Changing a minibinder against a phosphopantetheine-binding protein

The target was a phosphopantetheine-binding protein from Streptosporangiaceae.

Target sequence: MGDGVREGVIALLRESLQIEPGDDGSQDLSERGITSFQSVVLLMALEERFGITVPDDVLMLENFLTVDRIVTLVESLRDAPGLESPRAHG

Starting binder: PSLEELKEEFKKKMKAAAESGDEEEIFSVFTNVISQFLDFVFSGGGFGGLSSDDLLLIFLNFFFEDDEENEFFDKNIFLLVRIFRSIVRERLQ

In silico complex, binder last:
């Protein structure tokens, strides 16, 4: 149920940012070396990997501090039927 | 103005906004620099294949190339992302 999201988040941190998140999903990622620039890269990678768009209301530092928070954010956005899929705007 | 002139102006205005802590001034500084960056990019004509996120990464790399030690940038990074995406969306309609 959630292991696909968590595994994907961990893979993005390792592969895209070369950040080792550790076993404790509650650890602050800044202590693992993530920078503000890398947080933006992570945002983009999450949106691409999971097919989501993070809305302005939740695009805030608090939601990206830890693996656990990122997983919660992604899961909530995939489970929220109020999000538009795409596009087609004339 | 050239991108180098824009970067210099942004650094001066960013320092002033950080000292004042005025959110309205911060929003104005980001809006102005992003709009001028996009004006430069769109007037250059070589933009055709770049996504909004590609442009955001180019913007961040150019305007913060020295490094990420700027505390003001760290506190406001997601505000900057939101403003950037909003302006690009408006220009693409």
């Amino acid at each position: 149920m959630g292991d696909g999201v968590r595994e994907g988040v961990i893979a993005l941190l390792r592969e895209s940012l070369q950040i080792e998140p550790g076993d404790d999903g509650s650890q602050d990622l800044s202590e693992r070396g993530i920078t503000s620039f890398q947080s933006v890269v992570l945002l983009m990678a999450l949106e691409e990997r999971f097919g989501i768009t993070v809305p302005d209301d939740v695009l805030m530092l608090e939601n990206f501090l830890t693996v656990d928070r990122i997983v919660t954010l992604v899961e909530s956005l995939r489970d929220a039927p109020g999000l538009e899929s795409p596009r087609a705007h004339g | 103005p050239s991108l180098e002139e824009l970067k210099e102006e942004f650094k001066k205005k960013m320092k002033a906004a950080a000292e004042s802590g005025d959110e309205e001034e911060i929003f104005s500084v980001f809006t102005n620099v992003i709009s001028q960056f996009l004006d430069f990019v769109f007037s250059g004509g070589g933009f055709g294949g770049l996504s909004s996120d590609d442009l955001l990464l180019i913007f961040l790399n150019f305007f913060f190339e020295d490094d990420e030690e700027n505390e003001f940038f760290d506190k406001n990074i997601f505000l900057l992302v939101r403003i950037f995406r909003s302006i690009v969306r408006e220009r693409l309609q």

All structures and effects of sequence changes described here were predicted by computation, not measured.

Trial 1. Our calculations indicated that L56->S, L60->V, I77->K and R82->A together disfavored complex formation, so the starting design remained the parent. S56 only grazed target M44, V60 no longer reached target V40, and A82 lost arginine's hydrogen bond to the backbone of target L59. K77 traded target V40 for contacts including a hydrogen bond to target S39, which apparently could not offset the lost packing.

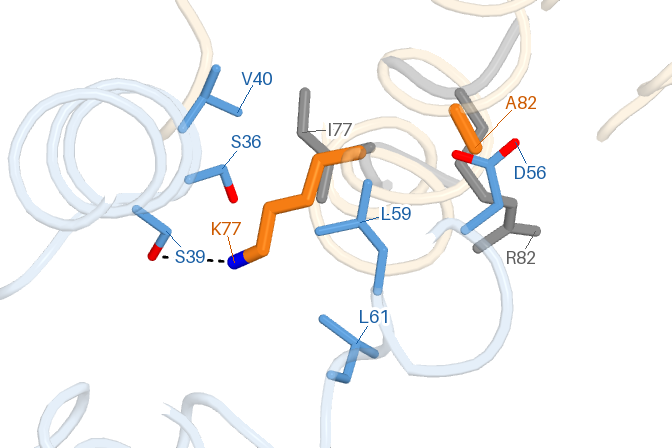
I77->K and R82->A near target S36, S39, V40, D56 and L59, with old side chains gray, new ones orange and target residues blue. In every panel, a dashed line is a polar contact in that particular model; some don't hold up in repeat predictions, and the text doesn't count them.

Trial 2. The L57->Y, V81->I variant was predicted to bind much more weakly than the parent. In helix 3, L57 had lain against target F37 and M44; tyrosine exchanged F37 for V41. In helix 4, I81 kept target V40 but exchanged L59 for L43. Both larger side chains found new neighbors, yet probably fitted less well.

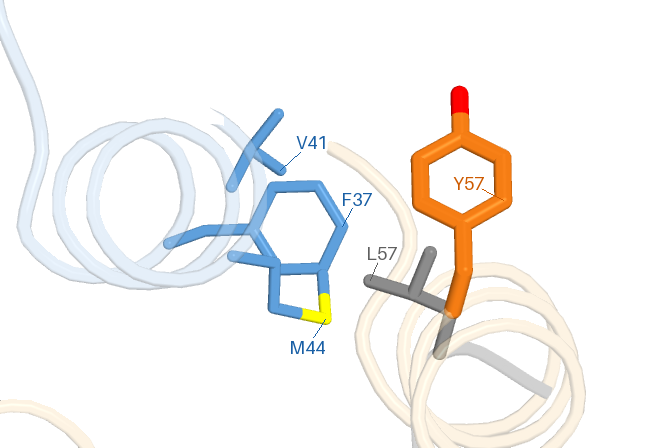
L57->Y beside target F37, V41 and M44.

Trial 3. Against the target, L57->F with I77->L made for a worse predicted binder. L77 kept isoleucine's contacts with target S36 and V40, but F57, like tyrosine, left target F37 for V41. Binder R82 also lost its hold on target L59. An aromatic ring seemed ill suited to position 57, though it was never tested alone.

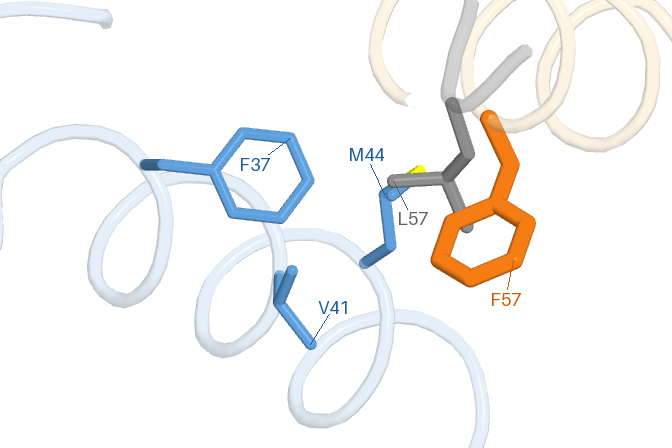
L57->F beside target F37, V41 and M44.

Trial 4. Our calculations indicated that D53->E, E68->D, F73->Y and F78->L strongly disfavored complex formation. F78 had nestled among target S39, L59, M60, L61 and F64; the smaller leucine lost S39 and L61, plausibly underfilling this largely hydrophobic patch. Y73 retained only a glancing contact with target S36, E53 still put negative charge near target E47, and loop residue 68 stayed off the interface.

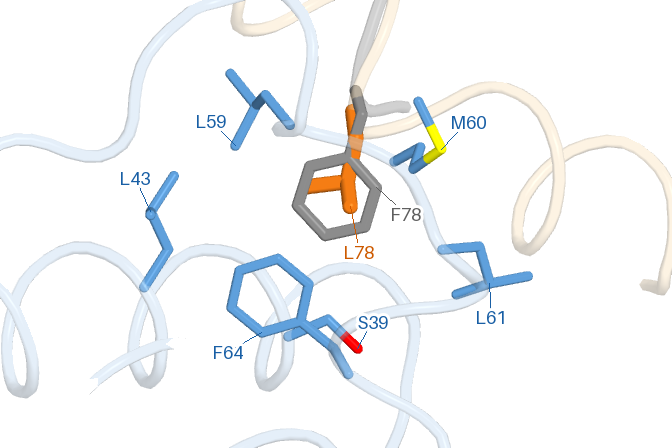
F78->L among target S39, L59, M60, L61 and F64.

Trial 5. The E19->R, N70->P variant was expected to bind more strongly than the parent, and it became the new parent. Neither position made steady contact with the target, before or after, so the contacts did not explain the gain. Proline may have steadied the start of helix 4.

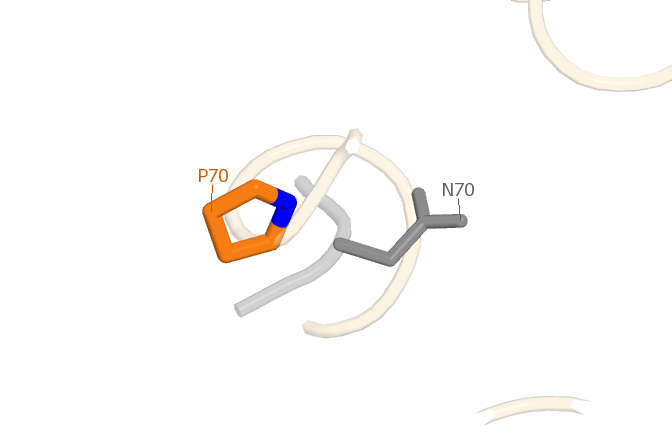
N70->P, with no target residue close enough to draw.

Trial 6. Against the target, L56->F, L57->I, F78->E and R82->H made for a far worse predicted binder. No reliable complex emerged, so only the old contacts offered clues. Replacing F78 with a carboxylate was a likely culprit, since burying charge among hydrophobic residues is costly, but both leucines on target M44 had changed too.

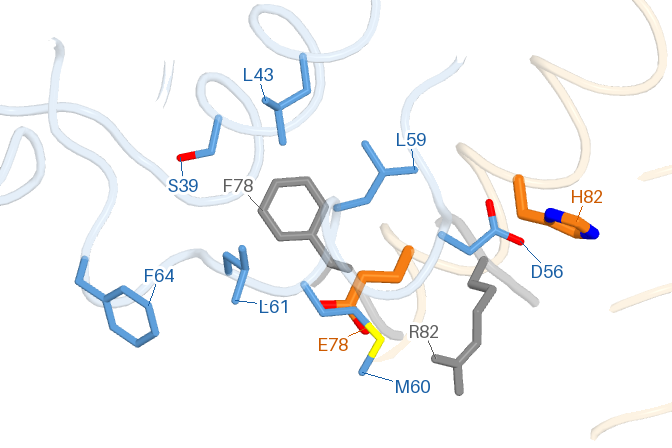
F78->E and R82->H with target D56, L59, M60, L61 and F64.

Trial 7. Our calculations indicated that L56->Y with F73->S strongly disfavored complex formation. Y56 reached target V40 as well as M44, while S73 lost phenylalanine's contact with target S36. The binder shifted, separating its L57 from target F37 and its L60 from target V40. The bulky tyrosine may have displaced its neighbors.

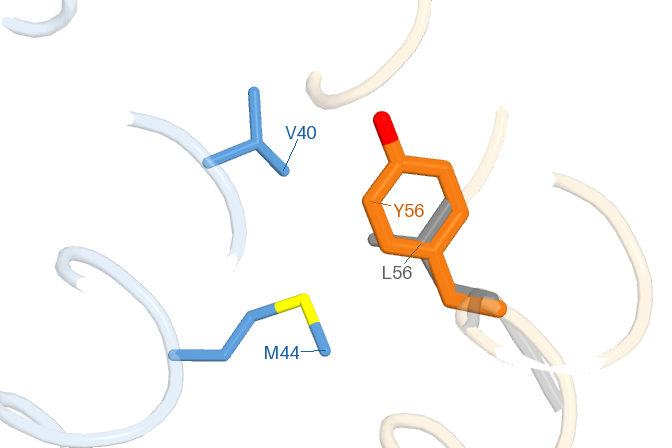
L56->Y beside target V40 and M44, with the old binder laid onto the new pose.

Trial 8. The L56->R, L57->F, N61->L, R82->N variant was predicted to bind far more weakly than the parent, and its placement was uncertain. It put charge where leucine had covered target M44, altered two contacts with target F37, and shortened the side chain that had reached target D56 and L59. Any of these could have contributed.

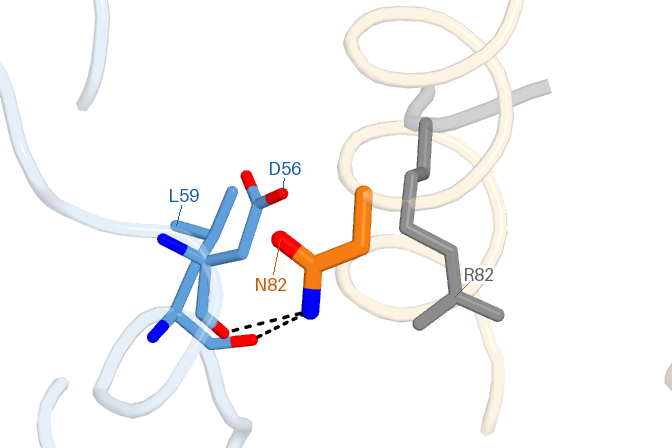
R82->N with target D56 and L59.

Trial 9. Against the target, D53->E, L56->Y, I77->Y and R82->E made for a much worse predicted binder, with no dependable docking. Large rings replaced the aliphatic side chains on target M44 and V40, perhaps crowding them. The charge reversal at 82 might also have been repelled by target D56.

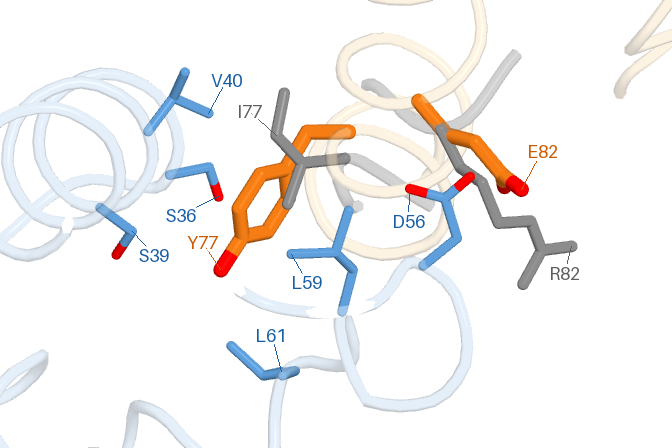
I77->Y and R82->E with target S36, V40, D56 and L59.

Trial 10. Our calculations indicated that L60->K, F73->Y, D74->T and R85->Q strongly disfavored complex formation, leaving the binder's position unresolved. Lysine put charge where L60 had met the nonpolar target F37 and V40, and neutral glutamine could not keep R85's salt bridge to target E47. Both seemed costly, although the two residues on target S36 had also changed.

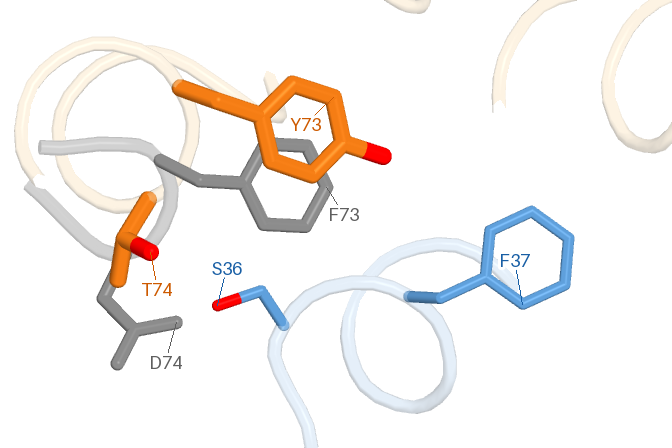
D74->T and F73->Y with target S36 and F37.

Trial 11. The F30->I, N61->R, D74->K, L80->A variant was expected to bind more strongly than the parent, and it was carried forward. K74 gave up aspartate's hydrogen bond to target S36 and instead lay against target S36 and L61, a role that its long aliphatic stem could suit. R61 stayed on target F37. Binder F78 gained target V40, while F73 left target S36. Positions 30 and 80 lay off the interface, and no single change could be credited.

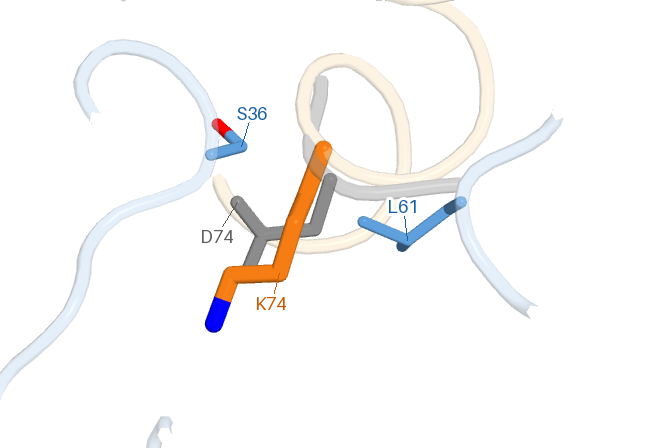
D74->K beside target S36 and L61.

Trial 12. Against the target, A18->D, F72->I, V88->M and L92->N made for a better predicted binder, which became the parent. None of these positions touched the target consistently, before or after. The contacts offered no explanation, though an effect on the binder's own fold was possible.

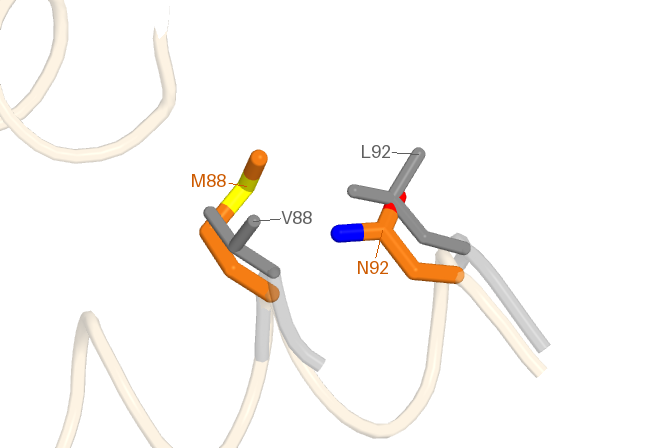
L92->N and V88->M, with no target residue close enough to draw.

Trial 13. Our calculations indicated that L57->M, R61->Y, R82->K and R89->N strongly disfavored complex formation. Yet M57 kept leucine's contacts and added target V40 and V41, Y61 stayed on target F37, and K82 preserved the hydrogen bond to the backbone of target L59. The clear loss was the salt bridge that the parent's R89 made with target D56, suggesting that this charge pair mattered.

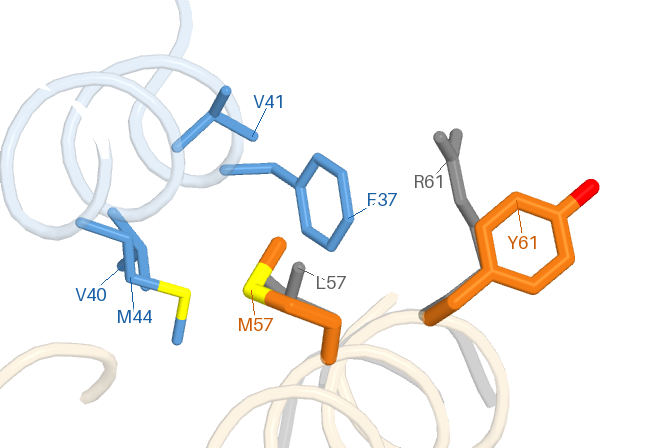
L57->M and R61->Y beside target F37, V40, V41 and M44.

Trial 14. The L57->I, L60->E, I77->V, R85->Q variant was predicted to bind much more weakly than the parent, and could not be placed with confidence. As in trial 10, a charge replaced L60 on target F37 and V40 while R85's pairing with target E47 was removed. These two suspected costs therefore could not be separated.

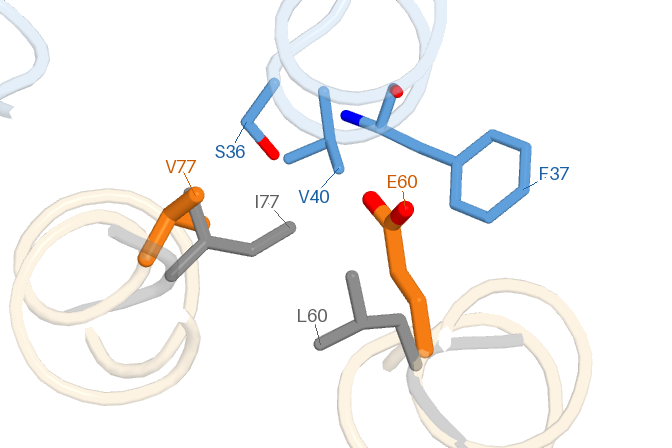
L60->E and I77->V with target S36, F37 and V40, the variant laid onto the earlier design's pose.

Trial 15. Against the target, D53->M, L56->W, K74->L and I77->V made for a far worse predicted binder. M53 removed the like charge near target E47, and L74 touched target S30 and L61, with new backbone hydrogen bonds forming around target S36. However, W56 left target M44, and V77, F78 and V81 of the binder all lost target V40. That lost packing probably outweighed the gains.

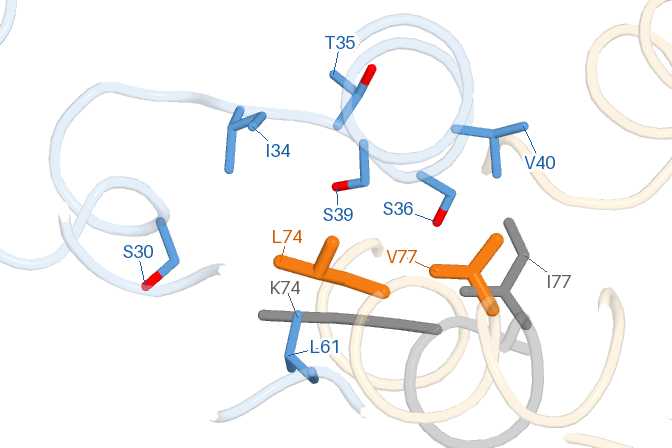
K74->L and I77->V near target S30, S36, V40 and L61.

Trial 16. Our calculations indicated that I77->A, F78->E, R85->W and R89->L strongly disfavored complex formation, and no trustworthy arrangement was found. The changes stripped helix 4 of two large hydrophobic side chains on target V40 and of the arginines paired with target E47 and D56, plausibly removing both its packing and its electrostatic attraction.

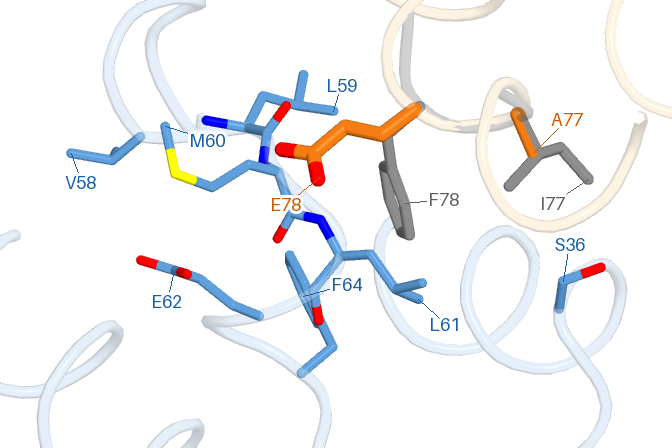
F78->E and I77->A with target S36, L59, M60, L61 and F64, the variant laid onto the earlier design's pose.

The best design came from trial 12 and combined the changes of trials 5, 11 and 12. It was predicted to bind far better than the start, with a confidently modelled interface.

Final binder: PSLEELKEEFKKKMKAADRSGDEEEIFSVITNVISQFLDFVFSGGGFGGLSSDDLLLIFLRFFFEDDEEPEIFKKNIFLAVRIFRSIMRERNQ

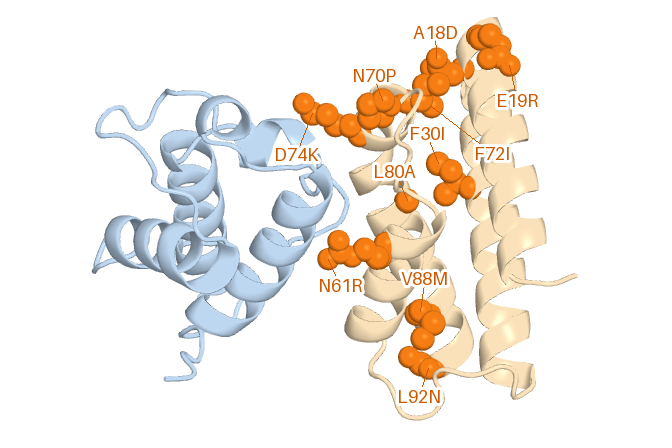
The final complex, with the target pale blue, the binder pale orange and side chains that differ from the start as orange spheres.

What did this target want? Because changes always came in groups, each preference was an inference. The predictions favored medium aliphatic side chains over target F37, V40 and M44, supplied by binder L56, L57, L60, I77 and V81. They favored a large nonpolar ring, F78, against target L59, M60, L61 and F64. Around this core they favored long, positively charged side chains: R85 paired with target E47, R89 with target D56, and R82 hydrogen-bonded to the backbone of target L59. R61 on target F37 and K74 on target S36 fitted the same pattern.

The predictions argued against aromatic rings at binder positions 56 and 57, charges at 60 and 78, smaller side chains at 77 and 78, and giving up the helix 4 arginines. Above all, they favored keeping the hydrophobic core and its flanking salt bridges intact over trading them for extra contacts.